# Reshaping an antibody interface, one mutant at a time

Our target is a GrlR family regulatory protein from Vibrio.

Target sequence: MKEGIYQVSFLSSQCICGQGILVIKDGSVNGGDSGFIYSGKLYDRQGKCHVELMVKQWNERAESIFGAIDQFQLTLEANRVGDDHFTATGCIFNWPQARLTIEGQYLAQAA

Starting antibody Fv, numbered sequentially along each chain: VH: QVQLQQSGAELVRPGTSVKVSCKASGYTFTDFGMEWIKQRPGQGLEWIGVIAPRIDLTNYNEKFRVKATLTADKSSSTAYMQLSSLTSDDSAVYFCARGKLNYWGQGTLVTVSA VL: DIVMTQAAPSVPVTPGESVSISCRSSKSSDEFFFTARIFWFLQRPGQSPQVLIYRNSKRFSGVPDRFSGSGSGTAFTLRISRVEAEDVGVYYCMQNQQGIETFGSGTRLEIK

Backbone model:
């Protein structure tokens, strides 16, 4: 996975559920949007790229699309699509049928 | 003005199903999840689950995973909870609540009687 | 599963006194990234629950400042100073961790 700053979109079914910025550097994944911050790690395991992404609402006045649930973990498997794009698919921990996709588009080099 | 208006009381027989509605107004329906909470007479609050209408996702308390089905109709800004295979243990007041649990419906009494 | 325990099922109080209501979580959510975010509710007889406190210690709009929340890790407290007759009802704590919401068993406040 190329290190850098990515625009990311969170997707469920056929709708875009949110958009933000994600920075990938040194095996870490960090970012946020107008309502949530993200923090996590990339792992290579058995030839696959895995992402564990923790999500926490920082903006008390923003949307609460998950009701009162405002802190959760995503467990994702990432696939690189060329040099400038990735997809990651997985679920919310403790939500056995909650499947989300993250699509990332490379924007810039990280410092 | 955020308002959650629930459907009226239900008197139903064991083994049937019931569907409770929660009509939301005063906000963008898809910006907030909708919670459902059960309260048996004289007892405490139990979380049933949440639906996130924007992304069509639900999560349930495992106790209610088979009992309850949460749905939402974005076009009418209405959330629904269906309870199946009703028994006397399902007799309770059921609340919907939005977002950070700061807006609650008035409750819907479901009575399961032979 | 996380269990929220309110050890006292009821607490009698004389108007004007202060009282504390305790809530304990079976599992801490204070981790590297996550923090405990506890709600406190009051349910008066015949009414829907009303949020008093969110995020451990923040009062919801319109809630008197004689209500205060504190705690972290596994132990949380709602303090009510200068109890008034209108404070009678059942108080619930709730946590919303990792996709799951769990209410405490409730503590009834009774005015003598």
């Amino acid at each position: 996975m190329k290190e850098g700053i990515y625009q990311v979109s969170f997707l469920s079914s056929q709708c875009i559920c949110g958009q933000g910025i994600l920075v990938i550097k040194d095996g870490s994944v960090n970012g946020g949007d107008s309502g949530f911050i993200y923090s996590g790690k990339l792992y290579d395991r058995q030839g696959k790229c895995h992402v564990e992404l923790m999500v926490k609402q920082w903006n008390e006045r923003a949307e609460s699309i998950f009701g009162a649930i405002d802190q959760f973990q995503l467990t994702l498997e990432a696939n690189r699509v060329g040099d400038d794009h990735f997809t990651a698919t997985g679920c919310i921990f403790n939500w056995p049928q909650a499947r989300l996709t993250i699509e990332g588009q490379y924007l810039a080099q990280a410092a | 003005q955020v308002q959650l208006q629930q459907s009226g009381a239900e008197l139903v027989r064991p083994g049937t199903s019931v569907k409770v509605s929660c009509k939301a107004s005063g906000y963008t329906f898809t910006d907030f999840g909708m919670e459902w909470i059960k309260q048996r007479p004289g007892q405490g609050l139990e979380w049933i689950g949440v639906i996130a209408p924007r992304i069509d996702l639900t999560n349930y308390n495992e106790k209610f995973r088979v009992k309850a089905t949460l749905t939402a109709d974005k076009s009418s800004s209405t959330a629904y909870m269906q309870l199946s295979s009703l028994t006397s243990d399902d007799s309770a007041v059921y609340f919907c609540a939005r977002g950070k649990l700061n807006y609650w419906g008035q409750g819907t009494l479901v009575t399961v009687s032979a | 599963d996380i269990v929220m325990t309110q050890a006292a099922p009821s607490v009698p109080v004389t108007p004007g006194e202060s009282v504390s209501i305790s809530c304990r979580s079976s599992k801490s959510s204070d981790e590297f990234f996550f923090t405990a975010r506890i709600f406190w509710f009051l349910q008066r007889p015949g009414q829907s629950p009303q949020v008093l406190i969110y995020r451990n210690s923040k009062r919801f709009s319109g809630v008197p400042d004689r209500f205060s929340g504190s705690g972290s890790g596994t132990a949380f407290t709602l303090r009510i100073s200068r109890v008034e007759a209108e404070d009678v009802g059942v108080y619930y704590c709730m946590q919303n961790q990792q996709g799951i919401e769990t209410f405490g068993s409730g503590t009834r406040l009774e005015i003598k």

Every structure and every gain or loss in binding here is a computed prediction, unconfirmed by experiment.

## 1. Heavy Asn59→Leu, light Phe34→Ser

We begin with heavy Asn59→Leu and light Phe34→Ser, and predicted binding is weaker than for the starting design. Leucine still lies against target Trp95 and reaches Phe66, but it cannot make asparagine's hydrogen bond to the Asn94 backbone. Serine gives up the ring's contacts with target Met54, Gln71 and Phe72 and finds no lasting partner. Either loss could matter, and we keep the starting design.

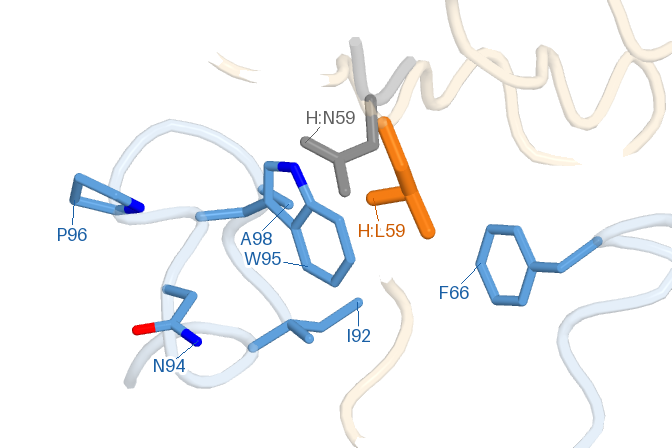
Heavy Asn59→Leu, with the old side chain in gray, the new one in orange, and target residues including Phe66, Asn94 and Trp95 in blue. Only one of the repeated predictions is pictured each time, with dashes for its possible hydrogen bonds; the description keeps to bonds found in a majority of the models.

## 2. Light Phe33→Val, light Arg37→Tyr

With light Phe33→Val and Arg37→Tyr, the mutant comes out far behind in the prediction. Look at what we remove. Light Phe33 nestles among target Ile37, Tyr38, Ser39, Met54, Val55 and Lys56, while light Arg37 forms a salt bridge with target Asp70. Valine has less reach and tyrosine has no charge, which may explain the drop, but the mutant cannot be placed reliably on the target.

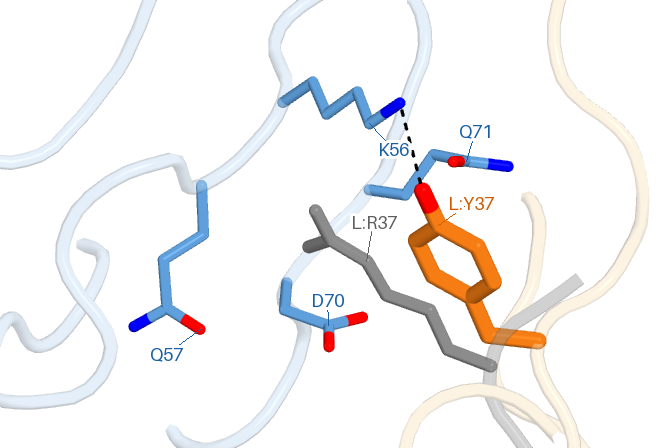
Light Arg37→Tyr with target Lys56, Gln57, Asp70 and Gln71.

## 3. Light Phe33→Tyr, light Met94→Ile

Next come light Phe33→Tyr and Met94→Ile, and predicted affinity is much lower. Tyrosine adds only a hydroxyl, but the patch around target Ile37 and Met54 may have no room for it. Light Met94 has no stable contact with the target, so any effect there is probably indirect. Without a trustworthy bound structure, both ideas remain guesses.

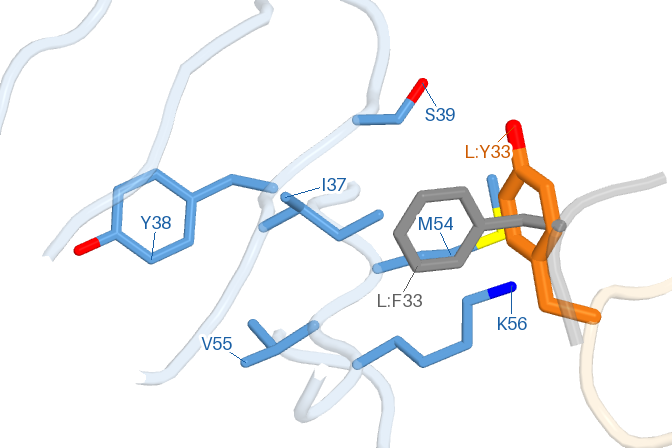
Light Phe33→Tyr laid onto the earlier design's pose, with target Ile37, Tyr38, Met54 and Lys56.

## 4. Light Phe34→Tyr, light Tyr54→Arg

Combining light Phe34→Tyr with Tyr54→Arg is expected to reduce affinity. The new tyrosine trades packing against target Met54, Gln71 and Phe72 for a hydrogen bond to Gln73. In the framework, arginine forms a salt bridge with target Glu60, replacing a hydrogen bond and ring contact. The new polar interactions apparently do not repay the lost packing.

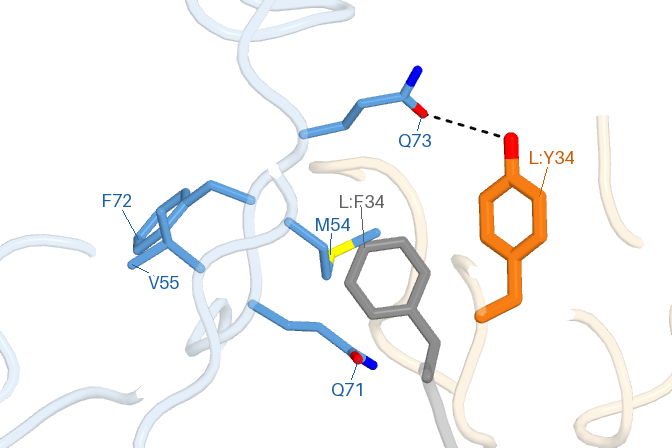
Light Phe34→Tyr beside target Met54, Gln71, Phe72 and Gln73.

## 5. Heavy Leu101→Phe, light Arg55→Ile

Heavy Leu101→Phe with light Arg55→Ile scores far below the starting design in the prediction. Light Arg55 normally pairs with target Glu60 and Asp70, and isoleucine can do nothing for those charges. Heavy Leu101 rests against target Ala68, where a ring might be too bulky. The modelled complex is too uncertain to show either new side chain's contacts.

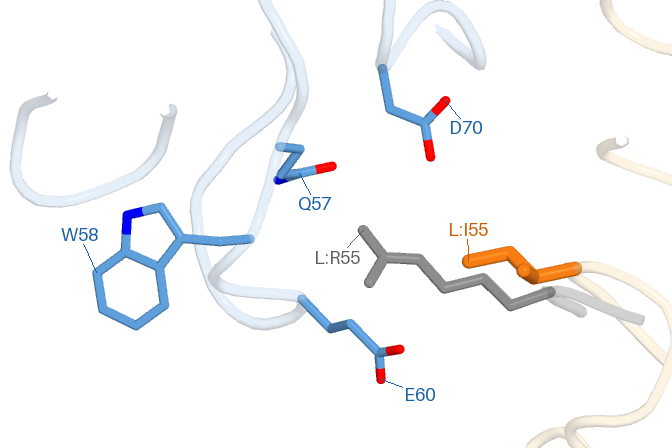
Light Arg55→Ile with target Gln57, Trp58, Glu60 and Asp70.

## 6. Heavy Val50→Gln, heavy Ile55→Ser

Now take heavy Val50→Gln and Ile55→Ser, both in CDR-H2. Predicted binding is weaker. Glutamine exchanges valine's contact with target Trp95 for a hydrogen bond to the Phe66 backbone. Isoleucine leans on target Ser12 and Phe66, whereas the short serine only grazes Ser13. A plausible reading is that the target's aromatic patch is left less well covered.

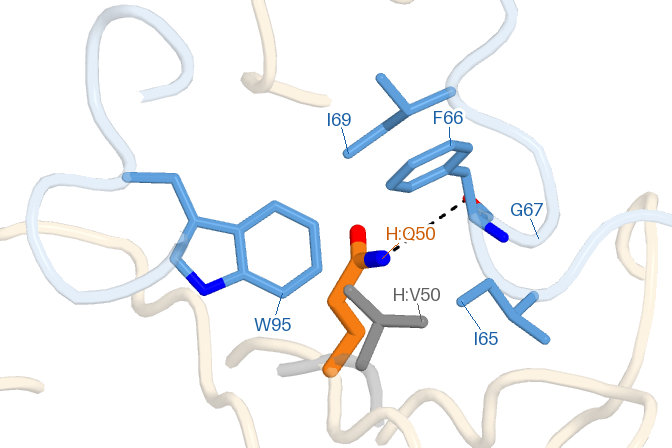
Heavy Val50→Gln near target Phe66, Gly67 and Trp95.

## 7. Heavy Val50→Thr, heavy Gly99→Asn

When we make heavy Val50→Thr and Gly99→Asn, predicted affinity is far lower. No dependable binding arrangement emerges, so we reason from the starting one. There, heavy Gly99 comes close enough to target Ala68 for their backbones to hydrogen-bond, and a side chain could obstruct that approach. Threonine, meanwhile, would put a hydroxyl where valine meets target Trp95.

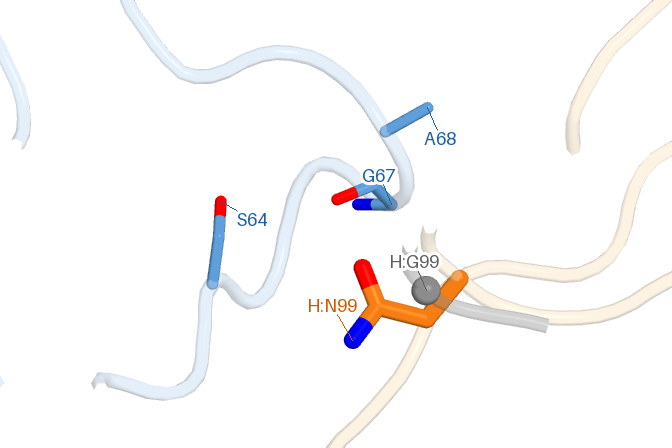
Heavy Gly99→Asn with target Ser64, Gly67 and Ala68.

## 8. Heavy Asn59→Gln, light Phe33→Val

Heavy Asn59→Gln together with light Phe33→Val gives much weaker predicted binding. The longer glutamine might miss asparagine's hydrogen bond to target Asn94, and valine probably cannot span the patch around target Ile37 and Met54. Both mutants with this valine lack a reliable pose, which casts suspicion on it, though neither tests it alone.

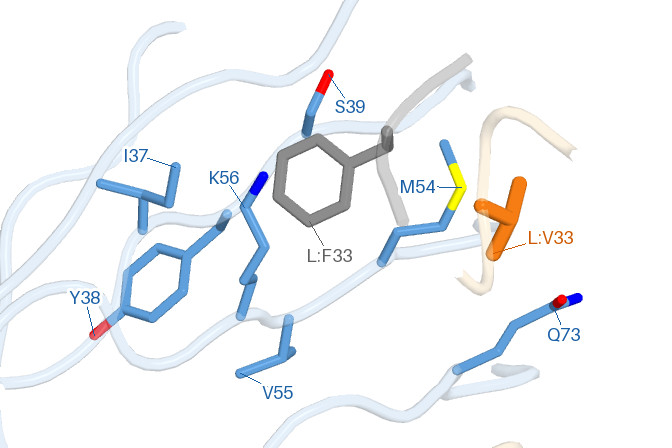
Light Phe33→Val superimposed on the earlier design's pose, with target Ile37, Tyr38, Met54 and Lys56.

## 9. Light Arg37→Glu, light Tyr54→Phe

The mutant with light Arg37→Glu and Tyr54→Phe comes out behind in the prediction. Arginine sits near the positive target Lys56, so you might expect a charge reversal to help. But it also turns the salt bridge with target Asp70 into a meeting of negative charges, a likely cost. Phenylalanine stays against target Glu60 but lacks the hydroxyl that bonded to it.

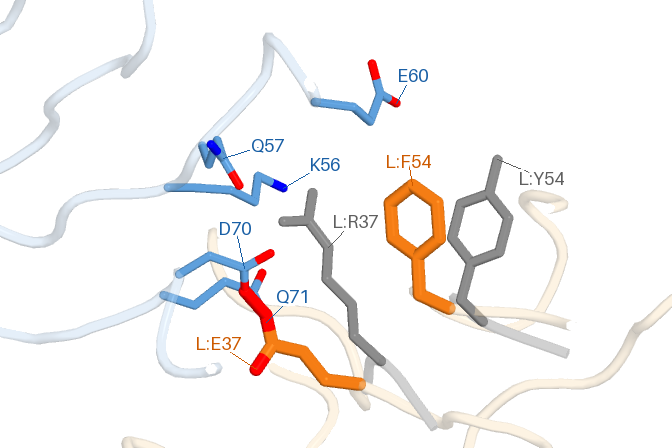
Light Arg37→Glu and Tyr54→Phe with target Lys56, Glu60, Asp70 and Gln71.

## 10. Heavy Ile55→Glu, light Thr35→Asp

With heavy Ile55→Glu and light Thr35→Asp, predicted binding is stronger. Aspartate keeps the backbone hydrogen bond to target Gln71 and adds packing and a salt bridge with Lys56. Notice that this lysine gains a partner while light Arg37 keeps its own, target Asp70. At heavy position 55, packing moves from target Ser12 and Phe66 to Cys15 and Ile65. The salt bridge is an attractive explanation, but the changes come together, and we carry both forward as the best design so far.

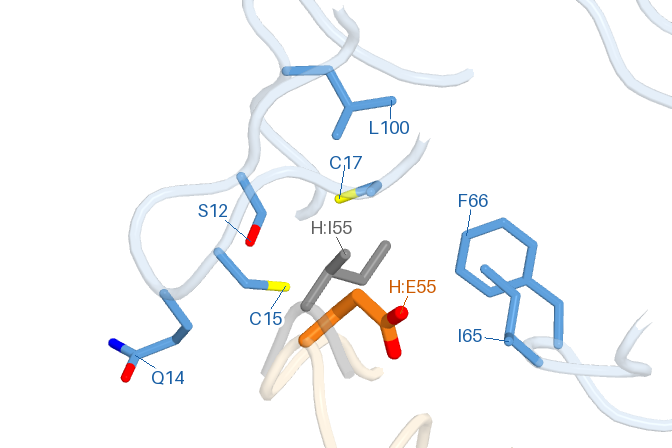
Heavy Ile55→Glu among target Ser12, Cys15, Ile65 and Phe66.

## 11. Light Phe33→Leu, light Gln97→Pro

On that background, light Phe33→Leu and Gln97→Pro lower predicted affinity. Leucine preserves the backbone hydrogen bond to target Lys56 but loses the ring's broad packing, suggesting that being hydrophobic is not enough here. Light position 97 only brushes target Gln71 before and after, although proline could alter the loop's shape.

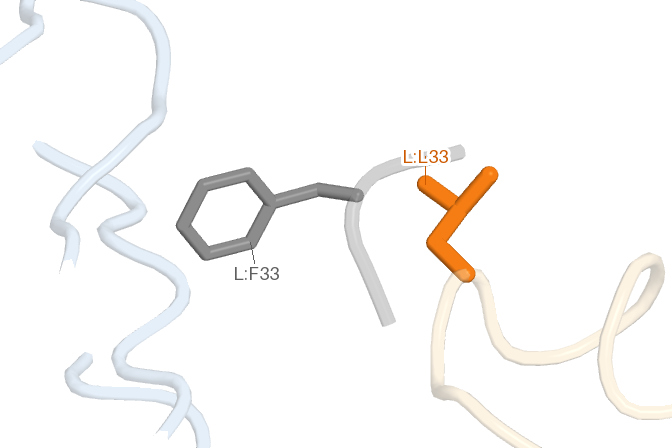
Light Phe33→Leu, with the old binder laid onto the new pose and no target residue near enough to draw.

## 12. Light Asp35→Leu, light Arg37→Pro

Light Asp35→Leu and Arg37→Pro are expected to reduce affinity sharply. The backbone hydrogen bond from light position 35 to target Gln71 survives, but the salt bridges to target Lys56 and Asp70 disappear. Light Phe33 also loses touch with target Ile37 and Tyr38, so the disturbance seems to spread along CDR-L1.

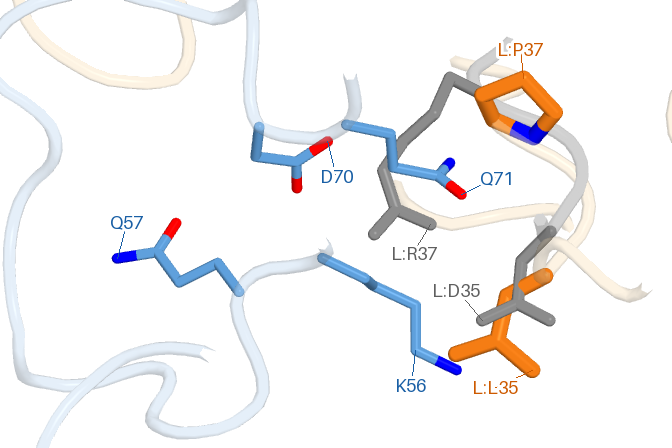
Light Arg37→Pro and Asp35→Leu with target Lys56, Gln57, Asp70 and Gln71.

## 13. Heavy Asp31→Ser, heavy Leu57→Ile

Next we have heavy Asp31→Ser and Leu57→Ile, which come out ahead of the best design so far in the prediction. Aspartate sits close to target Glu63, another negative charge, and serine replaces that likely repulsion with a hydrogen bond. Isoleucine retains leucine's contacts with target Phe66 and Ala98 and adds Trp95 and Gln97. Nearby, heavy Glu55 gains a hydrogen bond to target Ser12. Either change could contribute, and both stay.

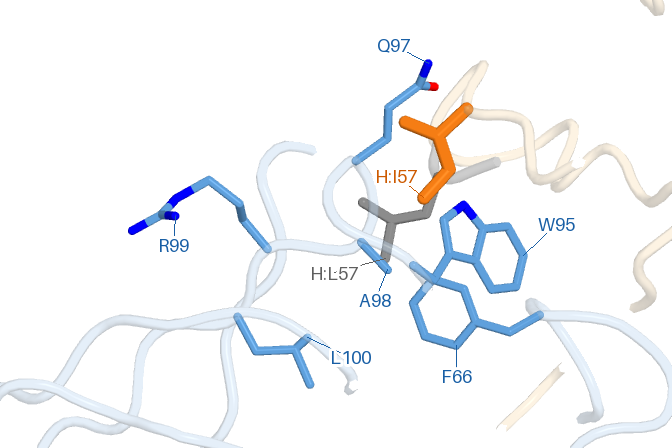
Heavy Leu57→Ile with target Phe66, Trp95, Gln97 and Ala98.

## 14. Heavy Ala52→Phe, light Asn96→Leu

Predicted binding is far weaker after heavy Ala52→Phe and light Asn96→Leu. Phenylalanine touches the same target residues as alanine, Phe66 and Trp95, despite its bulk. Leucine rests against target Ala68 and Ile69 but sacrifices a hydrogen bond to the Ala68 backbone. Heavy Ser31 also lets go of target Glu63, perhaps because the larger ring wedges the surfaces apart.

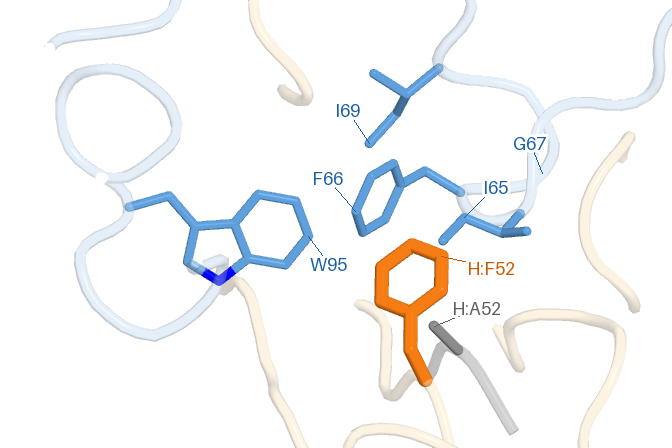
Heavy Ala52→Phe beside target Ile65, Phe66 and Trp95.

## 15. Heavy Glu55→Met, light Asp35→Leu

Heavy Glu55→Met with light Asp35→Leu scores far below the best design so far in the prediction. By now, the glutamate hydrogen-bonds to target Ser12, Ser13 and the Gln14 backbone, while methionine simply lies against Gln14 and Cys15. Leucine drops the salt bridge and only skims target Lys56 and Gln71. As in the other mutant with this leucine, light Phe33 loses packing too. These sites seem to suit acidic side chains, though we cannot divide the cost between them.

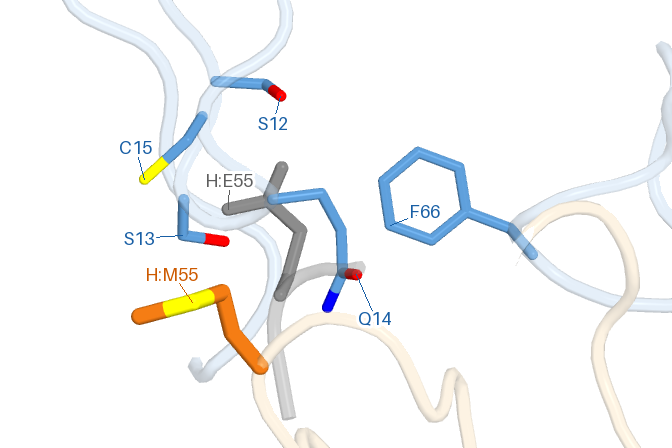
Heavy Glu55→Met with target Ser12, Ser13, Gln14 and Cys15.

## 16. Heavy Ile57→Val, light Glu101→Pro

Heavy Ile57→Val and light Glu101→Pro are expected to enhance affinity. Valine holds on to target Phe66, Trp95 and Gln97 but loses Ala98. The glutamate hardly reaches target Ala68, and proline makes no persistent contact. Elsewhere, heavy Gly33 and light Gln97 gain backbone hydrogen bonds to target Gly67 and Gln71 respectively, while heavy Ser31 loses those to target Ser64 and Ile65. The contacts do not clearly explain this gain. We keep both changes.

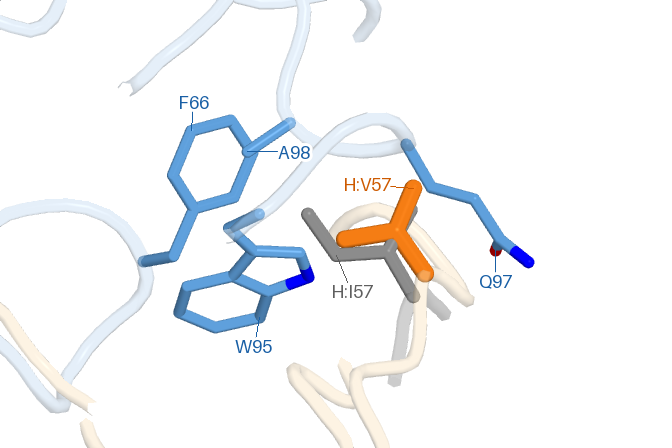
Heavy Ile57→Val near target Phe66, Trp95, Gln97 and Ala98.

## 17. Heavy Thr58→Tyr, light Tyr54→Trp

Add heavy Thr58→Tyr and light Tyr54→Trp, and predicted affinity is much lower. Threonine hydrogen-bonds to target Gln97 through its side chain, and to Trp95 and Gln97 through its backbone. Tyrosine makes only glancing contact with them. On the light chain, tryptophan still meets target Glu60, but without the hydrogen bond. The larger rings apparently spoil well-placed polar contacts.

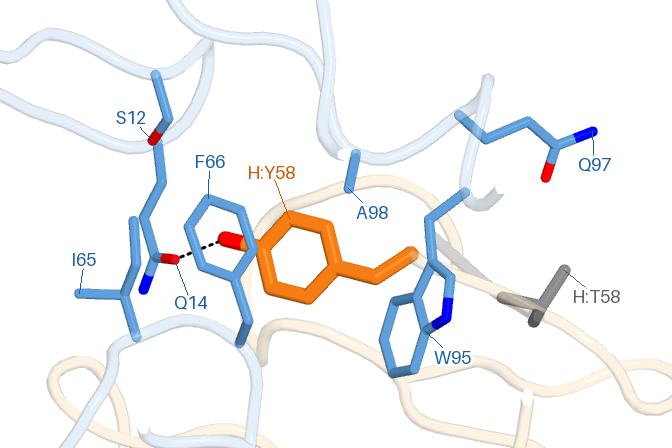
Heavy Thr58→Tyr with target Phe66, Trp95 and Gln97.

## 18. Heavy Gly33→Asn, light Arg37→Asp

The mutant carrying heavy Gly33→Asn and light Arg37→Asp falls far behind in the prediction. Glycine's backbone hydrogen bond to target Gly67 gives way to faint contacts, possibly because asparagine needs more room. Aspartate confronts target Asp70 with a like charge in place of a salt bridge. The antibody shifts on the target, and light Phe33 comes away from target Ile37 and Tyr38.

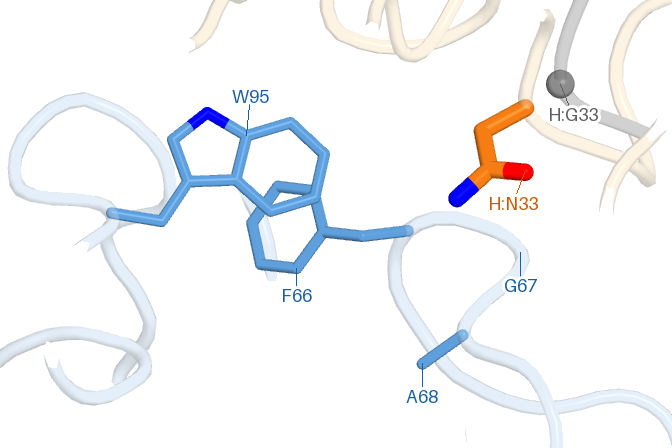
Heavy Gly33→Asn with target Phe66, Gly67, Ala68 and Trp95.

## What this target wants from a binder

Our best design overall is mutant 16, with predicted binding far stronger than at the start. It carries heavy Asp31→Ser, Ile55→Glu and Leu57→Val, along with light Thr35→Asp and Glu101→Pro.

Its sequence: VH: QVQLQQSGAELVRPGTSVKVSCKASGYTFTSFGMEWIKQRPGQGLEWIGVIAPREDVTNYNEKFRVKATLTADKSSSTAYMQLSSLTSDDSAVYFCARGKLNYWGQGTLVTVSA VL: DIVMTQAAPSVPVTPGESVSISCRSSKSSDEFFFDARIFWFLQRPGQSPQVLIYRNSKRFSGVPDRFSGSGSGTAFTLRISRVEAEDVGVYYCMQNQQGIPTFGSGTRLEIK

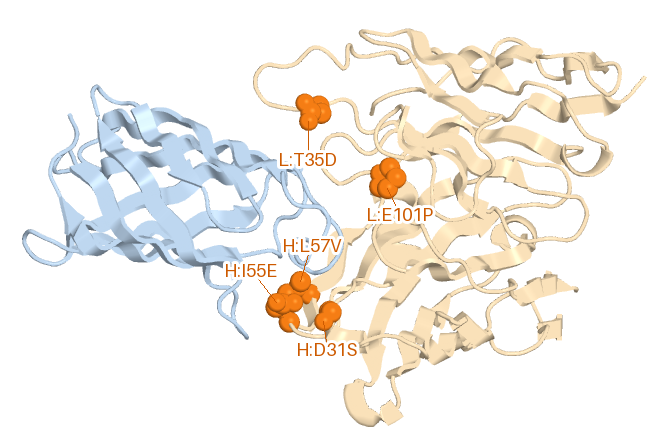
The final complex, with the target in pale blue, the binder in pale orange, and side chains that differ from the start as orange spheres.

So what do the predictions favor? Every mutant pairs its changes, so lessons about single positions are inferences. On the light chain, they favor phenylalanine at 33 and 34, covering the surface around target Met54. Beside those rings they favor matched charges: light Asp35 for target Lys56, light Arg37 for target Asp70, and light Arg55 for target Glu60 and Asp70. Light Tyr54 adds a hydroxyl for target Glu60.

On the heavy chain, they favor compact hydrophobic residues, Val50, Ala52 and Val57, against target Phe66 and Trp95. Around that patch they favor hydrogen bonds, from heavy Ser31 to target Glu63, heavy Glu55 to target Ser12, heavy Thr58 to target Gln97, and heavy Asn59 to target Asn94. Heavy positions 33 and 99, where the backbones can come close, seem best left as glycine.

The predictions argue against replacing the light-chain phenylalanines, setting an acid beside target Glu63 or Asp70, adding bulk where small residues already fit, and trading hydrogen bonds or salt bridges for hydrophobic contact alone.